# Design review: a minibinder against ribosomal protein uL18

The target was the bacterial large ribosomal subunit protein uL18.

Target sequence: MNTRFDLRQKRKARVRAKVTGTAARPRMSVFRSNQGLLVQLIDDTKGVTMAAATVKGKNKAAGKTLGAAIAELAKKRGIKIAVFDRSGYRFHGAVKEIADAAREGGLKI

Starting binder sequence: SPYEVGLESAEGGESRAALEIALRHARGFIPDARRELRRASRRDRARARRQLRDLIRLARAVERQLQ

A model of the two together, with the target as the first chain:
């Protein structure tokens, strides 16, 4: 068994599981740009977005507004729990505020 | 129906006008996500690609809803 084969297997073993959403517990995905913030609740098993919302701006107040909006939309669609996808951004500022406001709106994260 | 795409502007409820605004925002985000993917380090490339795919899929779904 050569060293190169062993190193390839070690790299495979270090592949980390990414956050995966389901219909019962969709993935909360945040995208941030200069144009604003967008959040989605995604069922990765079917490749569909169950709910989405946007807001202009990207400060904490915009994050609060967006978090409240997605929580209300989730309620309308019977979504009670989500898994937050932190892989794209640090969990602070507007991103954290989205999650906090969604929790205040009743979405278990 | 098992799943429906609803897109609301945080500034208003679900209406045709709000969906059109949200579609314009989603489409506007795609160039930013493509740029992030082009600039992504090897470590970040998979996340950047996923974000782009999520946005494209969303925009297409809203387009179908608006017809």
């Amino acid at each position: 068994m050569n060293t190169r084969f062993d190193l390839r297997q070690k790299r495979k073993a270090r592949v980390r599981a990414k956050v995966t959403g389901t219909a019962a517990r969709p993935r909360m995905s945040v995208f941030r740009s200069n144009q604003g913030l967008l959040v989605q609740l995604i069922d990765d098993t079917k490749g569909v977005t169950m709910a989405a919302a946007t807001v202009k701006g990207k400060n904490k107040a915009a994050g609060k507004t967006l978090g409240a909006a997605i929580a209300e939309l989730a309620k309308k669609r019977g979504i009670k729990i989500a898994v937050f996808d932190r892989s794209g951004y640090r969990f602070h500022g507007a991103v954290k505020e989205i999650a906090d406001a969604a929790r205040e709106g009743g979405l278990k994260i | 129906s098992p799943y429906e795409v609803g897109l609301e502007s945080a500034e208003g409820g679900e209406s045709r006008a709000a969906l059109e605004i949200a579609l314009r925002h989603a489409r506007g985000f795609i160039p930013d996500a493509r740029r992030e993917l082009r600039r992504a380090s090897r470590r970040d490339r998979a996340r950047a690609r996923r974000q782009l795919r999520d946005l494209i899929r969303l925009a297409r779904a809203v387009e179908r809803q608006l017809q």

Every structure and binding effect described here was predicted by computation, and none was measured.

## The helices around target Phe31 and Arg27

Step 1 made the swaps Y3F, E11Y and F29T in the starting binder, the initial reference. Binder Tyr3 had grazed target Met50, binder Glu11 had no steady partner, and binder Phe29 lay against target Phe31, Ser33, Gln35, Gly36 and Leu38. Once these swaps were made, the binder was predicted to grip about as tightly as the reference, which was kept. In a shifted pose, the threonine held only target Phe31 and Ser33, while the new phenylalanine reached target Thr65, Leu66 and Ala69, perhaps compensating.

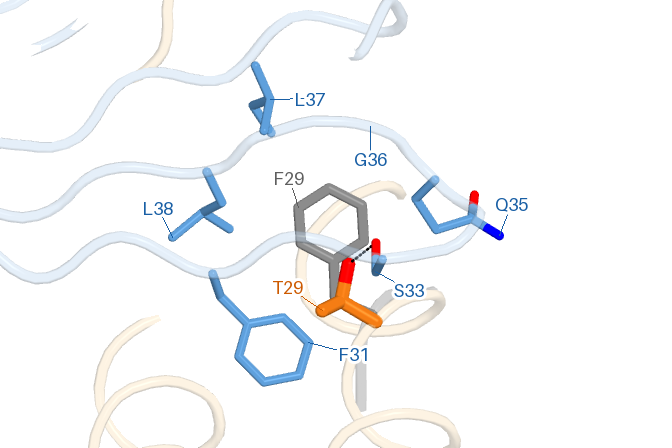
F29T beside target Phe31, Ser33, Gln35 and Leu38, with the old side chain gray, the new one orange and target residues blue. The close-ups each come from a single predicted structure, whose polar contacts are dashed; the discussion ignores those that don't recur across predictions.

Step 2 combined D32H, R47H and R50Y. Binder Asp32 had hydrogen-bonded to target Ser33 and Gln35, and binder Arg47 rested on target Ser87 and Gly88. Binder Arg50, although close to the target's positive Lys18 and Arg27, formed salt bridges with its Asp44 and Asp85 and bonded to its Val19 backbone. This binder was a weaker predicted hit than the reference. The pose moved and the new rings made only packing contacts, so lost polar bonds may explain the decline.

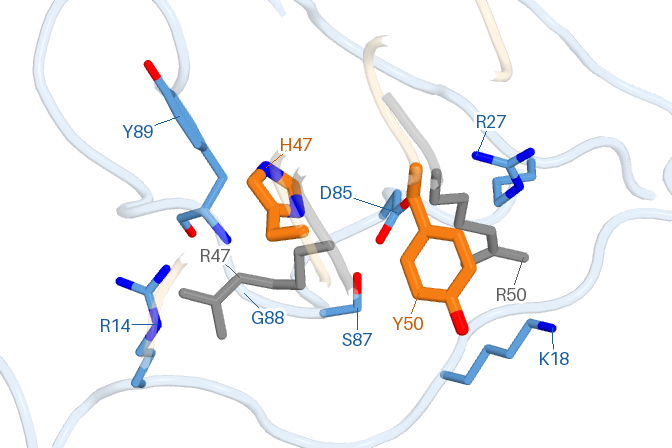
R50Y and R47H with target Lys18, Arg27, Asp85, Ser87 and Gly88.

Step 3 paired R50I, at the same salt-bridging arginine, with L58I, where the leucine had contacted target Leu38, Gln40, Thr49 and Ala52. The variant's predicted affinity decreased. Binder Ile50 only brushed target Arg27, and binder Ile58 lost target Leu38. Removing the arginine's polar bonds was plausibly the larger cost, even though binder Arg53 took over the bridge to target Asp44.

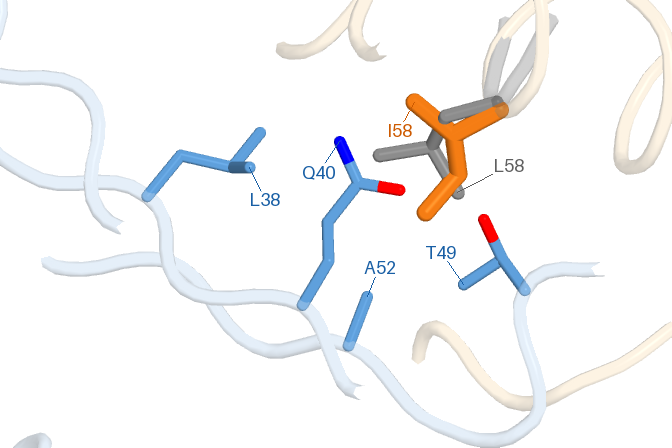
L58I among target Leu38, Gln40, Thr49 and Ala52.

Step 4 introduced Y3L and L55I. Binder Tyr3, in the N-terminal loop, had skimmed target Met50, while binder Leu55, in the second helix, sat on target Phe31 and Leu38. With both made, the binder was expected to grip more tightly, and it became the reference. Binder Leu3 formed a backbone hydrogen bond with target Thr54, binder Glu4 met target Leu73, and the isoleucine kept both hydrophobic partners. Either a reseated N-terminus or a better fit of the branched side chain could have helped.

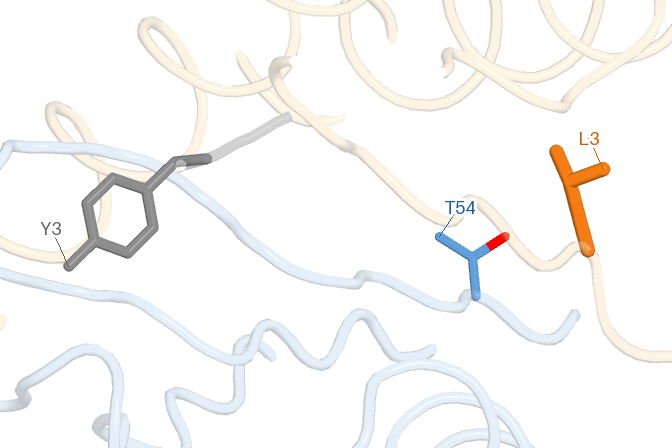
Y3L near target Thr54, with the old binder laid onto the new pose.

Step 5 tried R47M, R50A and I55M. Binder Arg47 had leaned on target Ser87 and Gly88, binder Arg50 bridged to target Asp44, and binder Ile55 covered target Phe31 and Leu38. The result was a weaker modelled hit than the reference. Binder Met55 kept those partners, but Met47 retained only target Gly88 and the alanine made no lasting contact. Shedding both arginines' interactions was a likely cost, though methionine's fit at 55 may also have mattered.

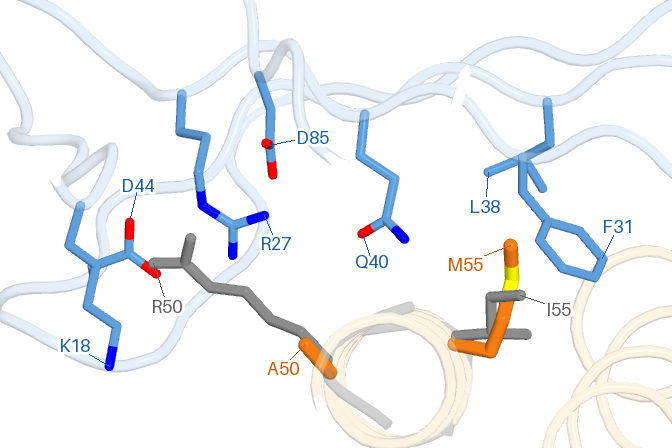
R50A and I55M with target Lys18, Arg27, Phe31, Leu38 and Asp44.

## The binder's strand and the helix flanks

Step 6 brought in E4W, L7Q and R47F. Binder Glu4 had touched target Ala69 and Leu73, binder Leu7 lay on target Thr49 and paired backbones with target Met50, and binder Arg47 met target Ser87 and Gly88. Computed affinity was maintained, and the reference stood. The tryptophan and glutamine made only glancing contacts, whereas the phenylalanine added target Tyr89, possibly offsetting them. Binder Leu3 lost its bond to target Thr54, which suggested that this bond was dispensable.

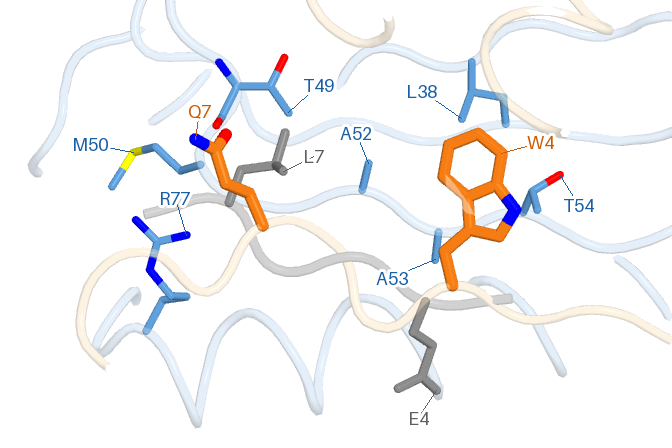
E4W and L7Q with target Thr49, Met50, Ala52, Thr54 and Arg77.

Step 7 made V5F, L7Y and R50N. Binder Val5 and Leu7 had paired backbones with target Ala52 and Met50, respectively, and binder Arg50 bridged to target Asp44. After these swaps, the predicted grip was about as tight as that of the reference, which was retained. The asparagine had no stable partner, but the strand changed register, pairing binder Phe5 with target Thr54 and binder Tyr7 with target Ala52. Losing the arginine was therefore tolerable here, perhaps because the aromatic strand made up for it.

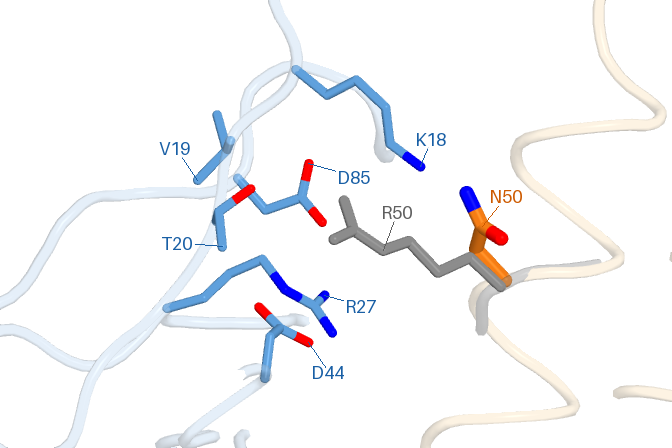
R50N with target Lys18, Val19, Arg27, Asp44 and Asp85.

Step 8 combined H25N and R57T. Binder His25 had hydrogen-bonded to target Thr54, and binder Arg57 just reached target Gly47. This binder was a comparable predicted hit and was not carried forward. The asparagine lost the hydrogen bond, the threonine settled on target Val48, and a shifted pose paired binder Gly6 with target Ala52. Gains and losses appeared to cancel.

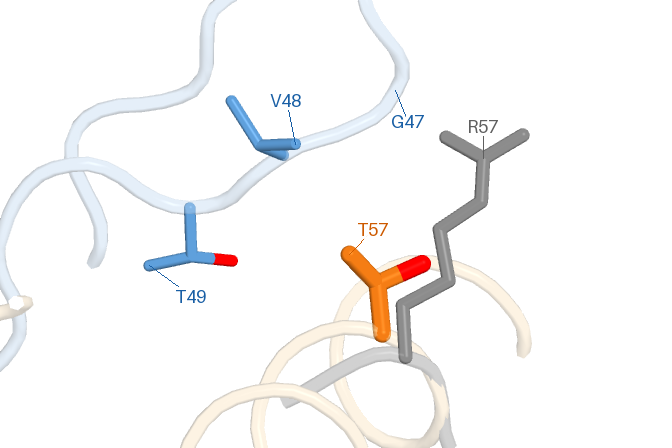
R57T beside target Gly47, Val48 and Thr49.

## The second helix against the target's strands

Step 9 tested Q51Y and I55F. Binder Gln51 had bonded to the backbone of target Val30 and touched target Phe31, while binder Ile55 rested on target Phe31 and Leu38. The variant's predicted affinity decreased sharply. Both rings kept the earlier partners, so the contacts alone did not explain so large a drop. The added bulk may have strained the helix's seating, since binder Asp54 now lay near the like-charged target Asp44.

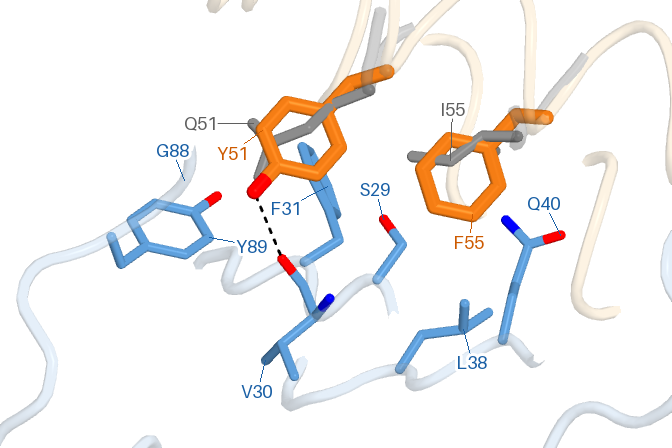
Q51Y and I55F with target Val30, Phe31, Leu38 and Tyr89.

Step 10 made L7I and L58E. Binder Leu7 had engaged target Thr49 and Met50, and binder Leu58 nestled among target Leu38, Gln40, Thr49 and Ala52. Once both were in place, the binder was predicted to grip more loosely than the reference. The isoleucine touched target Ala52 without backbone pairing, and the glutamate kept only target Thr49. A carboxylate probably suited this partly hydrophobic patch poorly, because burying a charge is costly.

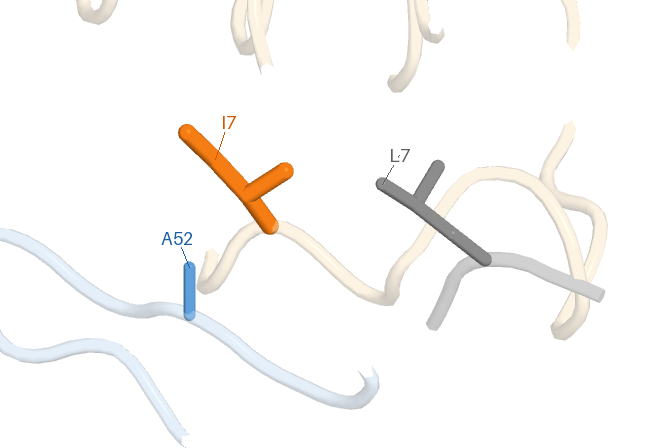
L7I near target Ala52, with the old binder superimposed on the new pose.

## The N-terminal segment and accompanying helix positions

Step 11 paired V5K with A33V. Binder Val5 had shared a backbone hydrogen bond with target Ala52, and binder Ala33 sat against target Phe31. The binder with these swaps was a weaker computed hit. The new valine still met that ring, but the lysine found no steady partner and binder Leu3 lost its backbone bond. Looser strand pairing or crowding at target Phe31 could have been responsible.

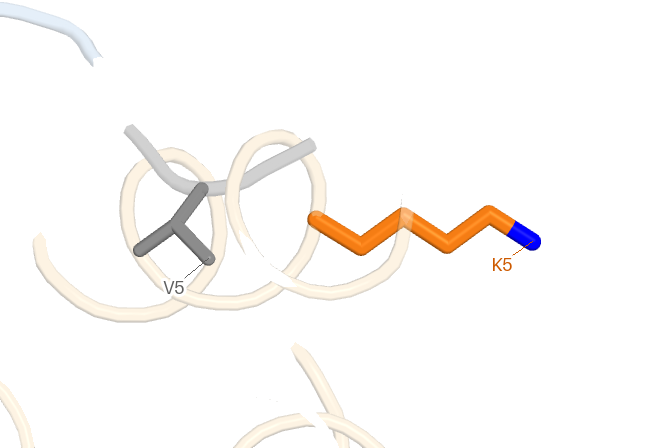
V5K, with the old binder laid onto the new pose and no target residue near enough to draw.

Step 12 introduced V5L, G28D and R43A. Through their backbones, binder Val5 had bonded to target Ala52 and binder Gly28 to target Gln35, while binder Arg43 had no regular contact. Modelled affinity was maintained, leaving the reference unchanged. The leucine only grazed target Ala52 and Leu73, the aspartate preserved the backbone bond, and the alanine stayed unengaged. These positions seemed to depend little on the side chains removed.

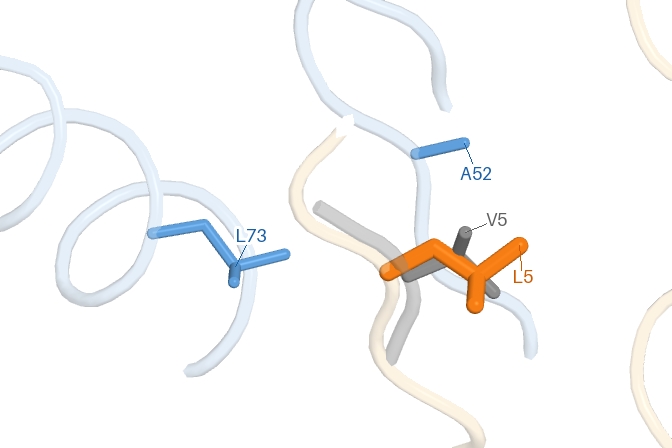
V5L with target Ala52 and Leu73.

Step 13 tried P2N and L7V. Binder Pro2 had rested on Thr65 and Ala69 of a target helix, and binder Leu7 adjoined target Thr49 and Met50. With these made, the binder was expected to grip about as tightly as the reference, which stayed. The asparagine lightly met target Thr54, Val55 and Lys56, and the valine disengaged. Binder Asp32 regained a hydrogen bond to target Gln35, but the contacts did not clearly explain why lost strand pairing was tolerated.

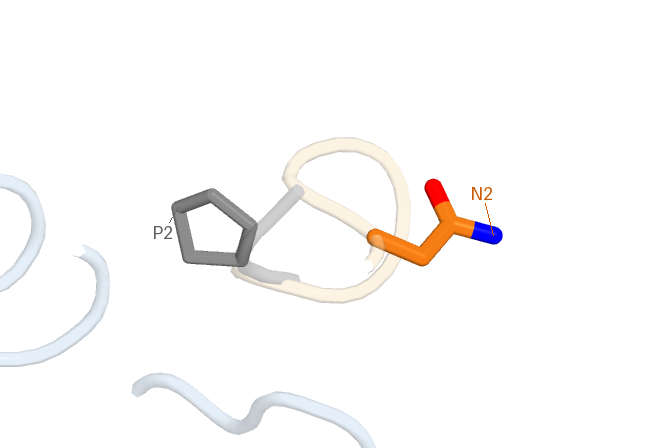
P2N, with the old binder overlaid on the new pose and no target residue within drawing range.

Step 14 combined P2A, I55V and R57P. Binder Pro2 had contacted target Thr65 and Ala69, binder Ile55 spanned target Phe31 and Leu38, and binder Arg57 skimmed target Gly47. This binder was a far weaker predicted hit. The alanine and proline touched the target only faintly, the shorter valine lost target Leu38, and binder Leu58 lost target Thr49. Proline lacks the backbone hydrogen that a helix needs, so distortion may have compounded the thinner packing.

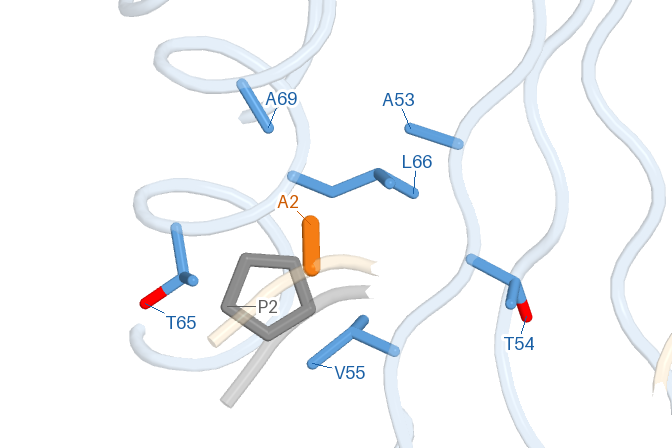
P2A with target Thr54, Thr65, Leu66 and Ala69.

## The strand pairing and its neighbouring helices

Step 15 made L7S, E8W and L58I. Binder Leu7 had engaged target Thr49 and Met50, binder Glu8 formed a salt bridge with target Arg77, and binder Leu58 touched target Leu38, Gln40, Thr49 and Ala52. Predicted affinity increased greatly, and this variant became the reference. In a shifted pose, the tryptophan lay across target Thr49, Met50 and Ala51 and paired backbones with target Ala52, while binder Gly6 paired with target Thr54. The serine met target Leu73, and the isoleucine again lost target Leu38. A broad ring anchoring the new strand register was a plausible cause, although no swap was tested alone.

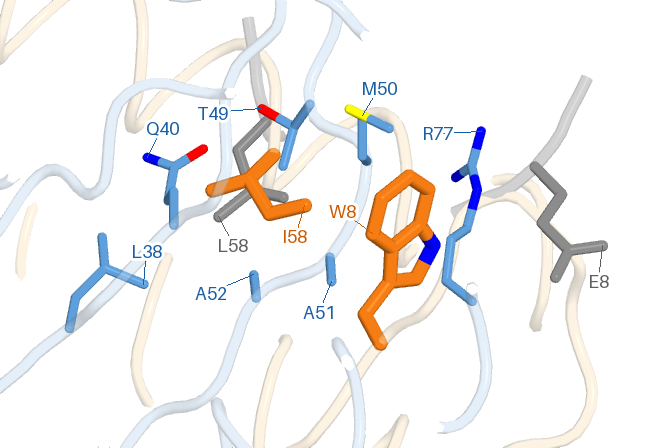
L58I and E8W with target Gln40, Thr49, Met50, Ala51 and Ala52.

Step 16 tested S7D, E14R and I55R. Binder Ser7 and Glu14 had both touched target Leu73, the glutamate also bridging to target Lys76, and binder Ile55 covered target Phe31 and Leu38. Once these were made, the binder was predicted to grip far more loosely than the reference. Binder Asp7 and Arg55 kept their neighbours, but Arg14 lost the salt bridge and Trp8 lost target Met50. Placing charges against hydrophobic residues probably added to the cost of the charge reversal.

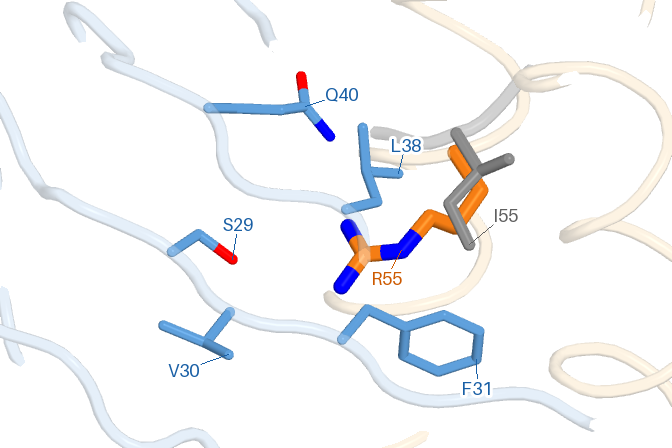
I55R with target Phe31, Leu38 and Gln40.

Step 17 paired I21Q with R57H. Binder Ile21 had brushed target Thr54, while binder Arg57 now hydrogen-bonded to the backbone of target Gly47. The result was a weaker modelled hit. The glutamine remained marginal, and the histidine only skimmed target Gly47, Val48 and Thr49. It may have been too short for a bond that arginine offered in this pose but had not made when step 8 replaced it.

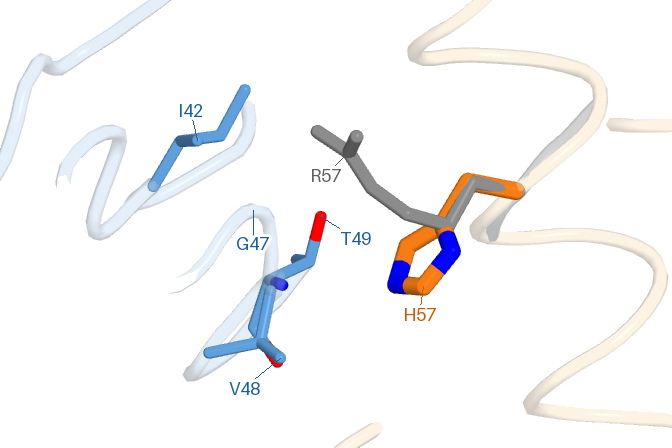
R57H beside target Ile42, Gly47, Val48 and Thr49.

Step 18 introduced W8Y and S9T. Binder Trp8 had covered target Thr49 through Ala51, and binder Ser9 lay loosely by target Met50, Ala51, Leu73 and Arg77. Computed affinity was maintained, so the reference was kept. The tyrosine preserved contact with target Thr49 and the backbone bond to target Ala52, while the threonine settled against target Leu73 and Arg77. A smaller aromatic ring appeared sufficient, at least with that neighbour.

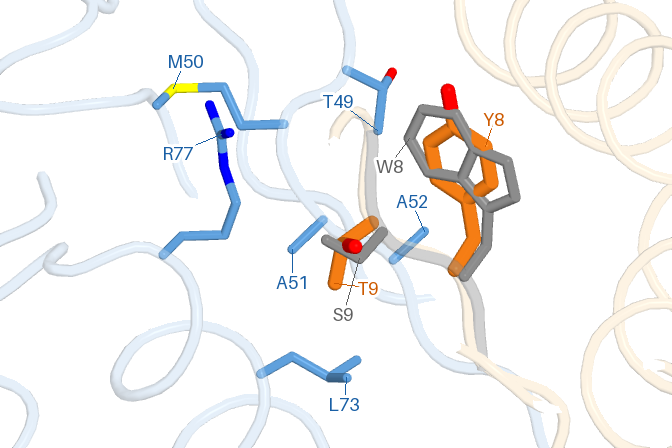
W8Y and S9T with target Thr49, Met50, Ala52, Leu73 and Arg77.

## The interface as a whole

The best design came from step 15 and carried Y3L, L7S, E8W, L55I and L58I. It was predicted to bind far better than the starting binder, and its interface was modelled with confidence.

Final binder sequence: SPLEVGSWSAEGGESRAALEIALRHARGFIPDARRELRRASRRDRARARRQLRDIIRIARAVERQLQ

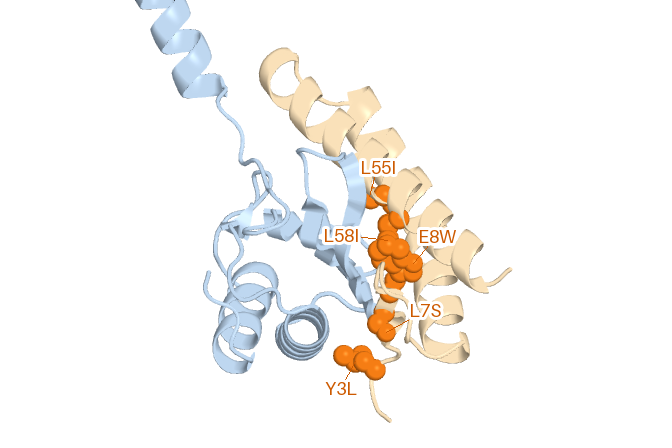
The whole final complex, with the target pale blue, the binder pale orange and side chains that differ from the start as orange spheres.

The predictions favored a binder segment whose backbone paired with target Met50, Ala52 and Thr54, with tryptophan or tyrosine at binder position 8. They also favored hydrophobic cover for target Phe31 and Leu38, supplied by binder Phe29, Ala33 and Ile55, and leucine or isoleucine at binder position 58. Around that core, the preferred design matched binder Glu11, Glu14, Arg50 and Asp54 with target Arg77, Lys76, Asp85 and Arg27, respectively, and binder Arg57 reached the backbone of target Gly47.

Because swaps always came in groups, the cautions remained inferences. The predictions disfavored variants with methionine, phenylalanine, valine or arginine at binder position 55, glutamate at 58, a positive charge at 14, or proline within the second helix. Replacing binder Arg50 usually accompanied weaker predicted binding, except alongside aromatic swaps at 5 and 7. Binder positions 2 to 5 and 7 accepted several side chains, but changes there often rearranged the modelled strand pairing.